Target, a surface antigen domain-containing protein from Rhodobacterales: MKKFLSACAIMAVVSGAADAKSLSRILAETGLNSEDFDLMGQYAAGLYDRGTPKVGAVAQWSNNNSGAAGTVTLDAVNGNCVSIRHEATAGGKDKPVLIHTRRCKNADGIWVLQP

Starting design, an 83-residue minibinder: MSLEEAIEAYKKNPEKVLAGLPFTPKQEMEFPFLVPIIRKALESGEKSEEDIEKEMEEVKKEDPGKGYEIFKNAYALVVAQLQ

Co-folded model of the target and the binder:
Amino acid sequence: MKKFLSACAIMAVVSGAADAKSLSRILAETGLNSEDFDLMGQYAAGLYDRGTPKVGAVAQWSNNNSGAAGTVTLDAVNGNCVSIRHEATAGGKDKPVLIHTRRCKNADGIWVLQP
Amino acid sequence: MSLEEAIEAYKKNPEKVLAGLPFTPKQEMEFPFLVPIIRKALESGEKSEEDIEKEMEEVKKEDPGKGYEIFKNAYALVVAQLQ
């Protein structure tokens, strides 16, 4: 008959439940995973990094692994800056997440995310 | 850069700080999604600065490089904006 089993089980449970994991867990409110963010970033970059940015340019992405999908739209050009609208729906969700981002091309020709 | 130094840097010139970060396309999307999550938590009172800083230390343990740096910078920007 084992007399010390309950103490060991309690210690193990506390350790596992309190641990933080990758940034993707913190972003879990969005329902989007790391691969979804990668697709979103790549398709957004495609709107401005290979030519003259054009207002109204749009791209759509989908992730068959997660079921997520979204649209990226270049909705403004102001000088050396572009505004990108992101609309993304996570797999299994009905409500999209909407975010605007802005990037400006610096003197070295590099597009830099704006606050 | 310490958290306190990052907050001060963002207060002075947030565009300059962001320009110095070597973000991948994925990180350029993670950052702007993370910022409003942090801001909402602080403004609503759902989490204190102490609560979020504890979460940041847990991220540091799991992902001390990229994950920690993105979280630290997003938090520092939000705190700088609220001060």

The site centered on a hydrophobic patch that included the target's Leu23, Leu27, Phe37, Met40 and Ile99. The binder laid helix 3 across it, with Phe33 among the nonpolar side chains. Binder helix 2 rested on the target's C-terminal tail, while helices 4 and 5 met the target between Ala20 and Ile26. All structures and outcomes here were computed, and none was measured.

## Candidate 1: positions 55 and 70

Taken together, isoleucine in place of Glu55 and serine in place of Ile70 appeared to disfavor predicted binding relative to the template, meaning the best design so far. In helix 4, Glu55 had made no lasting contact, and isoleucine only grazed target Ser22 and Ile26. In helix 5, serine kept little of Ile70's packing against target Leu23. Neither mutation could be blamed alone, and both were dropped.

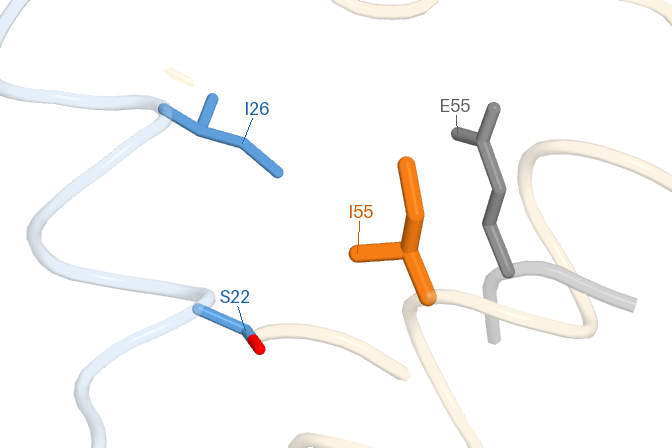
Isoleucine (orange) in place of Glu55 (gray), with target Ser22 and Ile26 (blue). Only one of the repeated predictions is pictured each time, with dashes for its possible hydrogen bonds; the discussion ignores those that don't recur across predictions.

## Candidate 2: position 29

Tryptophan in place of Met29 was expected to leave the complex about as strong as before. This helix 3 methionine had rested against target Met40 and His86, whereas tryptophan met target Leu23, Leu27, Ser34 and Phe37 in a shifted pose. New packing apparently offset what was lost, and the template stood.

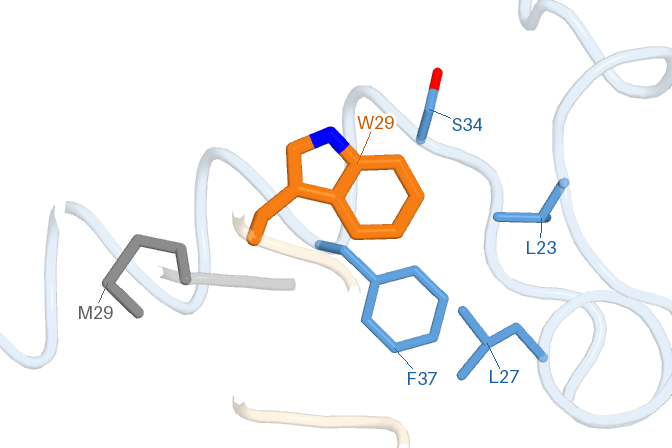
Tryptophan in place of Met29, with target Leu23, Leu27, Ser34 and Phe37, and the old binder overlaid on the new pose.

## Candidate 3: position 30

The prediction for methionine in place of Glu30 was a setback. Glu30, in helix 3, had lain against target Leu23, Leu27 and Phe37. Methionine exchanged target Leu23 for Ser34, which lost its hydrogen bond with binder Lys26. Hydrophobic neighbors evidently did not guarantee a preference for a hydrophobic side chain.

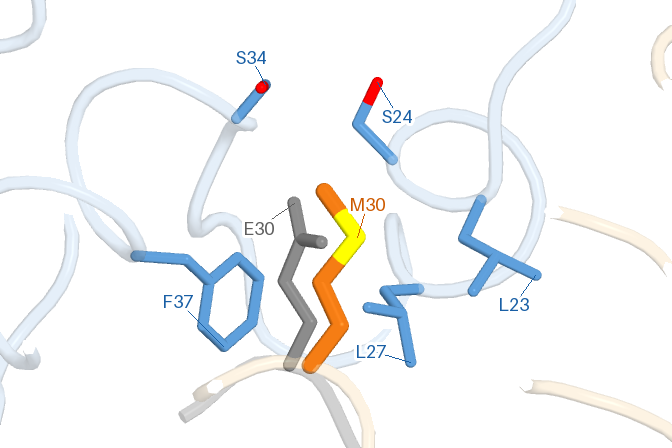
Methionine in place of Glu30, with target Leu23, Leu27, Ser34 and Phe37.

## Candidate 4: position 30

With valine in place of Glu30, modelled engagement of the target waned. Of glutamate's partners, only target Phe37 remained, and the pose moved. The short, branched side chain probably lacked the reach needed here.

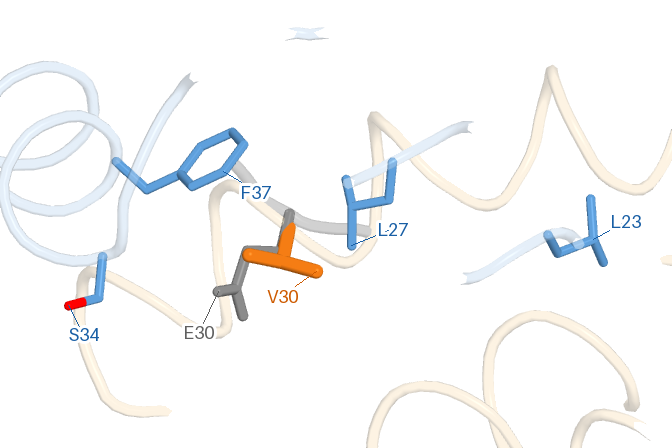
Valine in place of Glu30, with target Leu23, Leu27, Ser34 and Phe37.

## Candidate 5: position 30

In silico, glutamine in place of Glu30 improved affinity over the template. Glutamine still lay against target Leu27 and Phe37 and added a hydrogen bond to target Asp19, which also gained a salt bridge with binder Lys26. Exchanging a negative charge for a similarly sized hydrogen-bond donor plausibly let the aspartate approach. This candidate became the template.

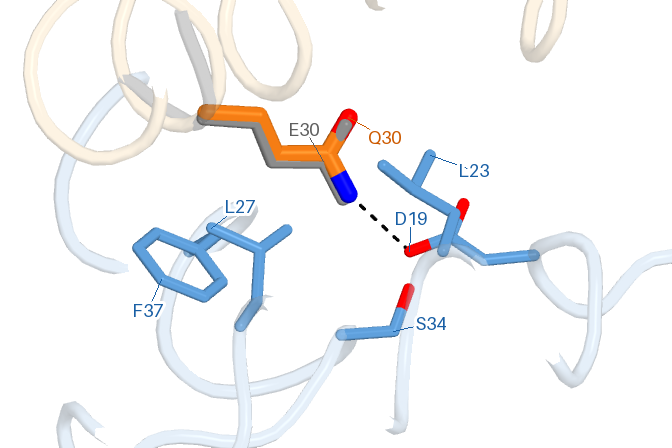
Glutamine in place of Glu30, with target Asp19, Leu27 and Phe37.

## Candidate 6: position 26

Taken on its own, alanine in place of Lys26 appeared to disfavor binding in the model. From helix 3, lysine had paired with target Asp19 and hydrogen-bonded to target Ser34. Alanine offered only a backbone hydrogen bond to target Asp38. The pose shifted and binder Gln30 lost its bond to target Asp19, suggesting that these polar contacts supported one another.

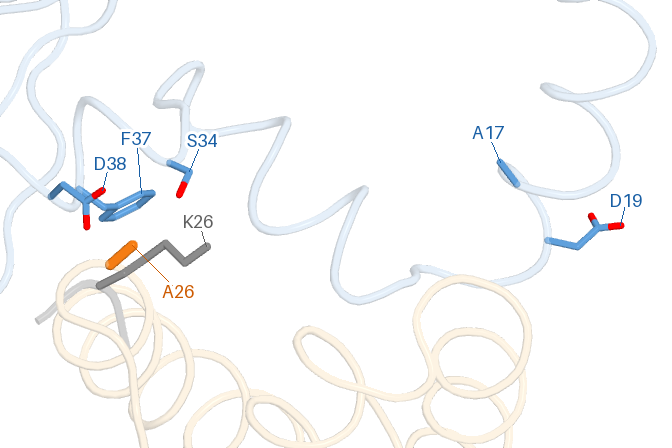
Alanine in place of Lys26, with target Asp19, Ser34 and Asp38.

## Candidate 7: positions 19 and 26

Glutamate in place of Ala19, with arginine in place of Lys26, was expected to strengthen the complex. In helix 2, Glu19 kept alanine's contact with target Val112 and added a hydrogen bond to target Asn106. Arginine's broad guanidinium group formed salt bridges with both target Asp19 and Asp38, where lysine had bridged only to the former, and the residue also bonded to the backbone of target Ala17. Either mutation could have supplied the gain, and both entered the template.

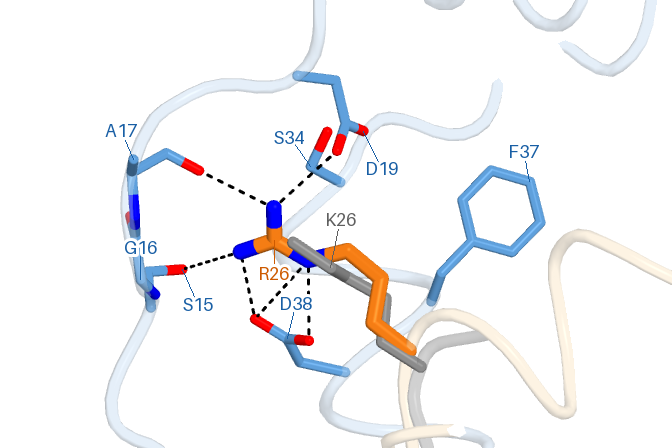
Arginine in place of Lys26, with target Ala17, Asp19, Ser34 and Asp38.

## Candidate 8: positions 30 and 55

Methionine in place of Gln30, with leucine in place of Glu55, amounted to a large predicted setback. Leucine settled against target Ile26, which glutamate had only brushed. Methionine packed into the hydrophobic patch but could not replace glutamine's hydrogen bond to target Asp19, and binder Arg26 lost its salt bridge there too. The polar losses may have outweighed the added packing.

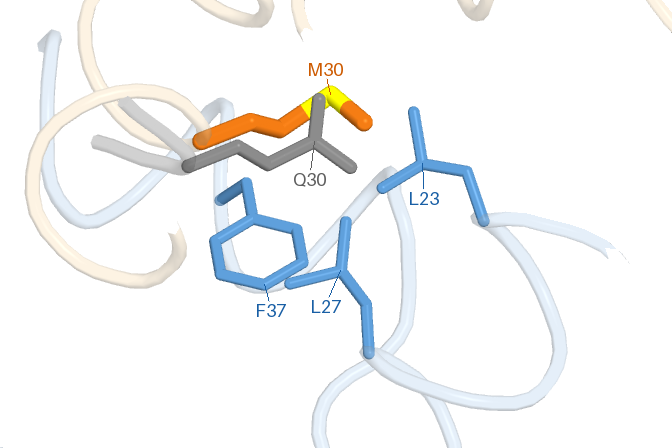
Methionine in place of Gln30, with target Leu23, Leu27 and Phe37, and the old binder overlaid on the new pose.

## Candidate 9: position 32

With tryptophan in place of Pro32, predicted engagement waned sharply. This helix 3 proline had sat against the target's strand residues Ile99 and Thr101. Tryptophan left the former and reached target Leu113 and Gln114, while binder Phe23 and Phe31 lost contact with that leucine. The bulky ring probably disrupted a close fit.

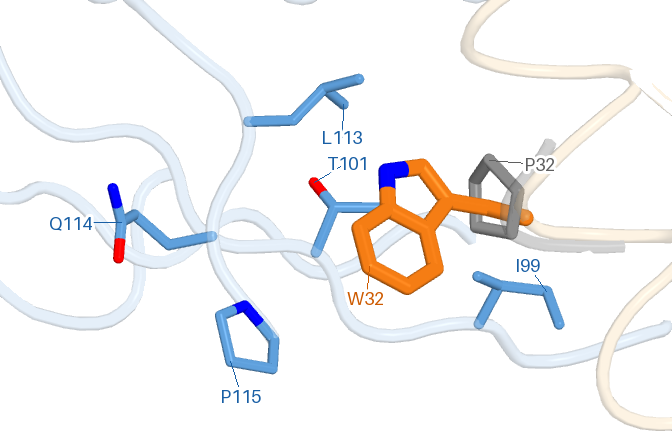
Tryptophan in place of Pro32, with target Ile99, Thr101, Leu113 and Gln114.

## Candidate 10: position 26

With valine in place of Arg26, computed affinity declined relative to the template. Valine still touched target Ser34 and Asp38, but arginine's salt bridges and hydrogen bond were gone. As with alanine, binder Gln30 also let go of target Asp19, pointing to a need for length and positive charge at position 26.

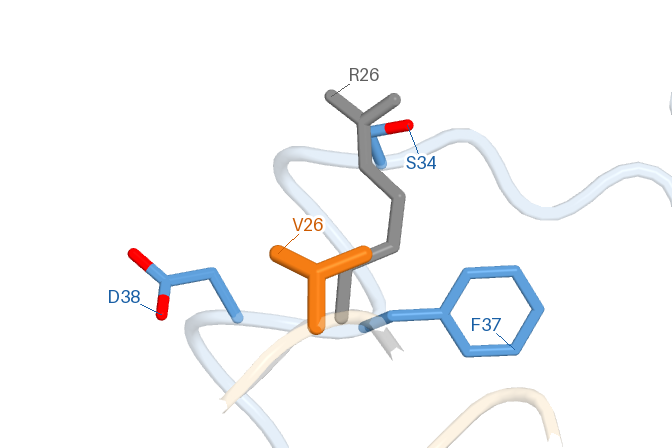
Valine in place of Arg26, with target Ser34, Phe37 and Asp38, and the old binder overlaid on the new pose.

## Candidate 11: position 30

Taken on its own, methionine in place of Gln30 appeared to disfavor predicted binding strongly. It lay against target Leu27, Ser34 and Phe37, but target Asp19 again lost its bonds to binder positions 26 and 30. Methionine was thus enough to cause a large setback without the leucine of candidate 8.

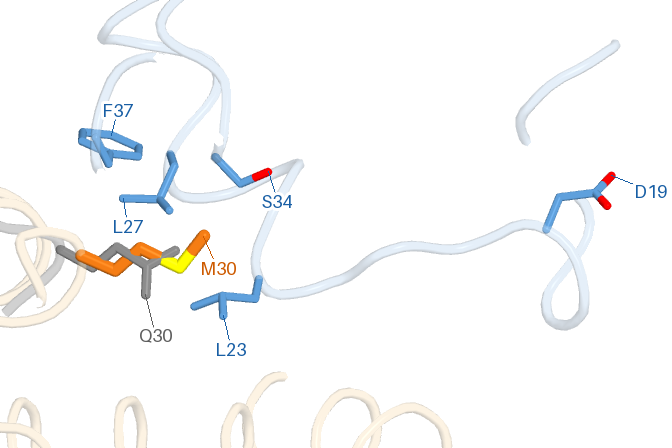
Methionine in place of Gln30, with target Asp19, Leu27, Ser34 and Phe37.

## Candidate 12: position 30

Lysine in place of Gln30 was expected to weaken the complex greatly. Despite its positive charge, lysine hydrogen-bonded to target Ser34 instead of pairing with target Asp19. The binder shifted, and helix 2 lost contacts with target Gln114 and Pro115. A complementary charge seemingly could not compensate for unsuitable geometry.

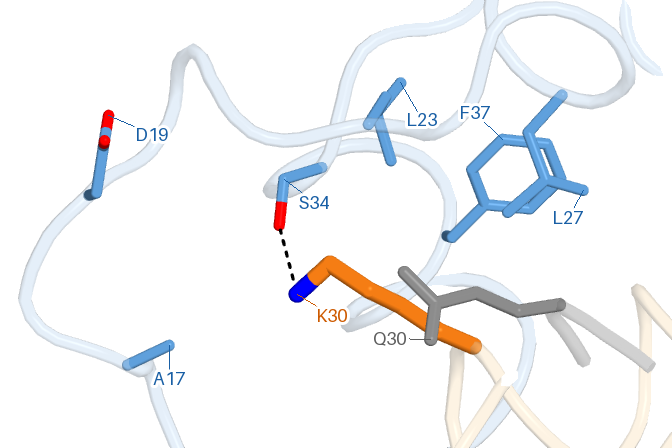
Lysine in place of Gln30, with target Asp19, Leu23, Leu27 and Ser34.

## Candidate 13: position 18

The computed verdict on isoleucine in place of Leu18 was a setback. This helix 2 position kept target Pro115 but traded target Gln114 for Leu113, which lost its contact with binder Phe23. Branching nearer the backbone may have altered the fit against the tail, though the contacts gave no clear cause.

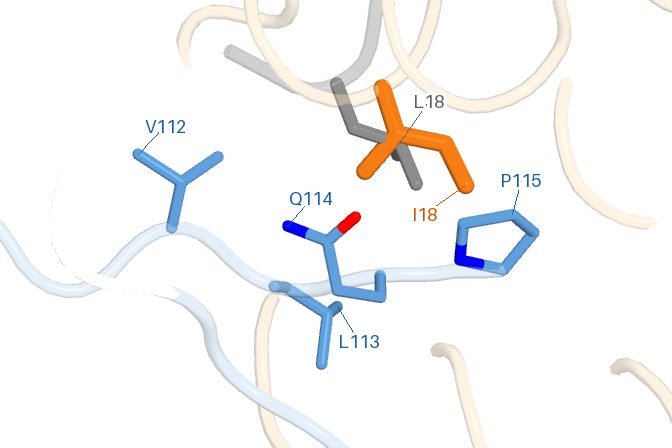
Isoleucine in place of Leu18, with target Leu113, Gln114 and Pro115.

## Candidate 14: positions 18 and 30

With tyrosine in place of Leu18 and asparagine in place of Gln30, modelled engagement fell steeply. Tyrosine added a hydrogen bond to the backbone of target Gln114, but binder Glu19 lost target Asn106 and Val112. Asparagine, one carbon shorter than glutamine, retained target Leu27 without reaching Asp19 or Phe37. The two mutations' effects could not be separated.

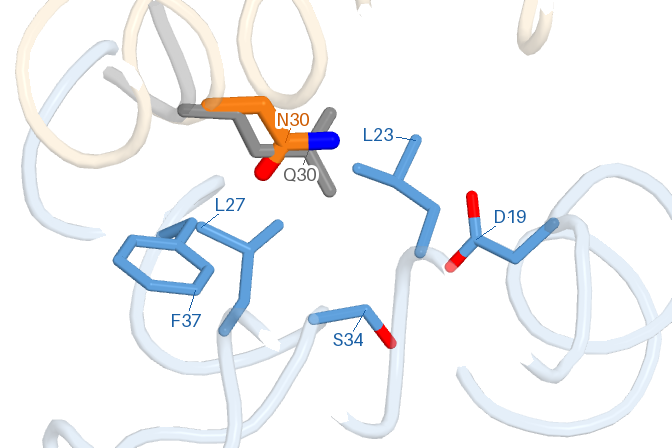
Asparagine in place of Gln30, with target Asp19, Leu27 and Phe37.

## Candidate 15: positions 33 and 55

In silico, aspartate in place of Phe33, with glutamine in place of Glu55, left affinity far below the template's. Phe33 had nestled among target Thr30, Leu32, Phe37, Met40, Val97 and Ile99. Aspartate found no stable partner, and the binder adopted a different pose, with Gln55 skimming target Asp19 and Ala20. Offering a charge to a nonpolar pocket was the likelier cause, although it was not tested alone.

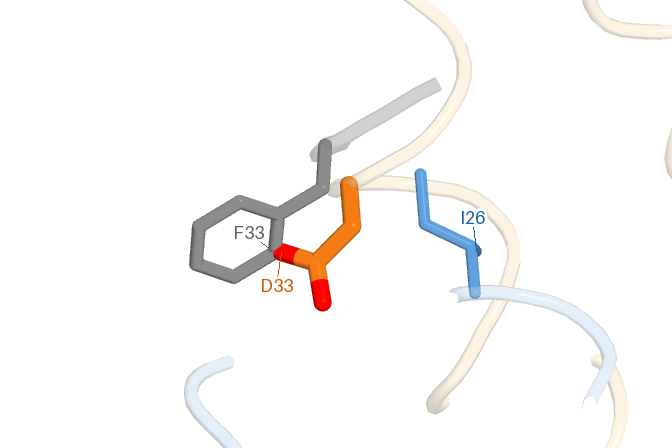
Aspartate in place of Phe33, with target Ile26, and the old binder overlaid on the new pose.

## Candidate 16: position 62

By itself, threonine in place of Glu62 appeared to disfavor binding heavily in the model. From helix 4, glutamate had hydrogen-bonded to the backbone of target Lys21 and Ser22 and to that serine's side chain. Carboxylates suit the exposed amides at the start of a helix, and threonine, which made no lasting contact, was presumably too short to substitute. The bonds from binder Arg26 and Gln30 to target Asp19 also disappeared.

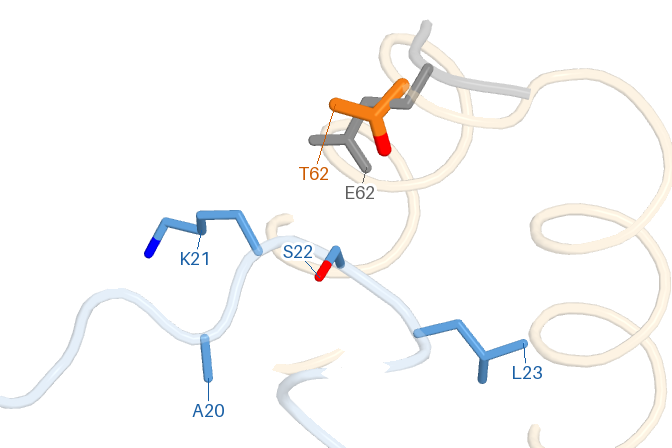
Threonine in place of Glu62, with target Ala20, Lys21, Ser22 and Leu23.

## Candidate 17: position 25

Leucine in place of Pro25 was expected to strengthen the complex. Early in helix 3, proline had scarcely reached target Phe37 and Gly41, whereas leucine lay against target Gly41, Gln42 and Ala45. It probably filled the space left by glycine and alanine on that helix face. This candidate became the template.

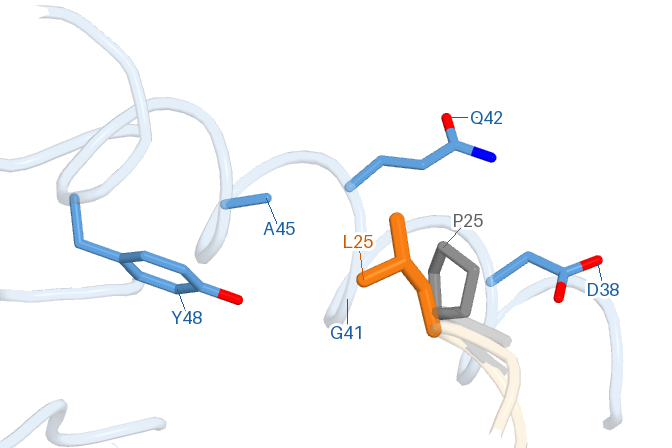
Leucine in place of Pro25, with target Gly41, Gln42 and Ala45.

## The resulting design

The best design was candidate 17, which carried Glu19, Leu25, Arg26 and Gln30. It was predicted to be far better than the start, with a confidently modelled interface.

Its sequence: MSLEEAIEAYKKNPEKVLEGLPFTLRQEMQFPFLVPIIRKALESGEKSEEDIEKEMEEVKKEDPGKGYEIFKNAYALVVAQLQ

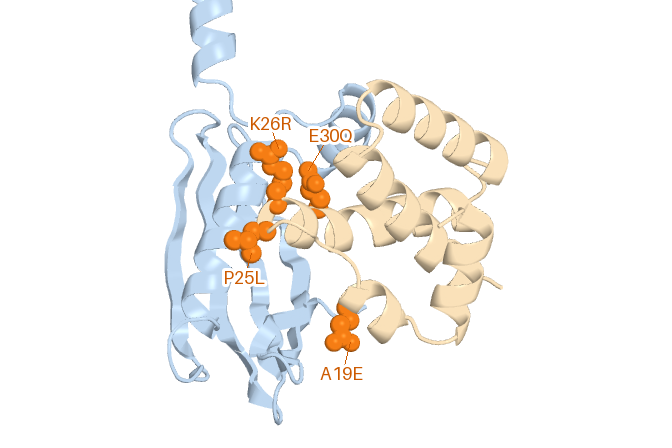
The final complex, with the target pale blue, the binder pale orange and side chains that differ from the start as orange spheres.

## What the predictions favored

Binder helix 3 carried the core of the interface. The predictions favored keeping aromatic Phe33 in the hydrophobic pocket and compact Pro32 against the target's strand, with leucine at 25 to cover the target's helix. Position 29 accepted either methionine or tryptophan.

Around that core, they favored polar side chains of the proper reach: arginine at 26 and glutamine at 30 to share target Asp19, and glutamate at 62 to cap the target helix at Lys21 and Ser22. Near the target's tail, binder Leu18 fared best, while binder Glu19 was supported only in combination with Arg26.

The predictions argued against small nonpolar residues at 26, a bulky ring at 32, shortening Glu62 and, probably, a charge at 33. At position 30, they disfavored trading glutamine's hydrogen bond for hydrophobic packing or for a charge of either sign.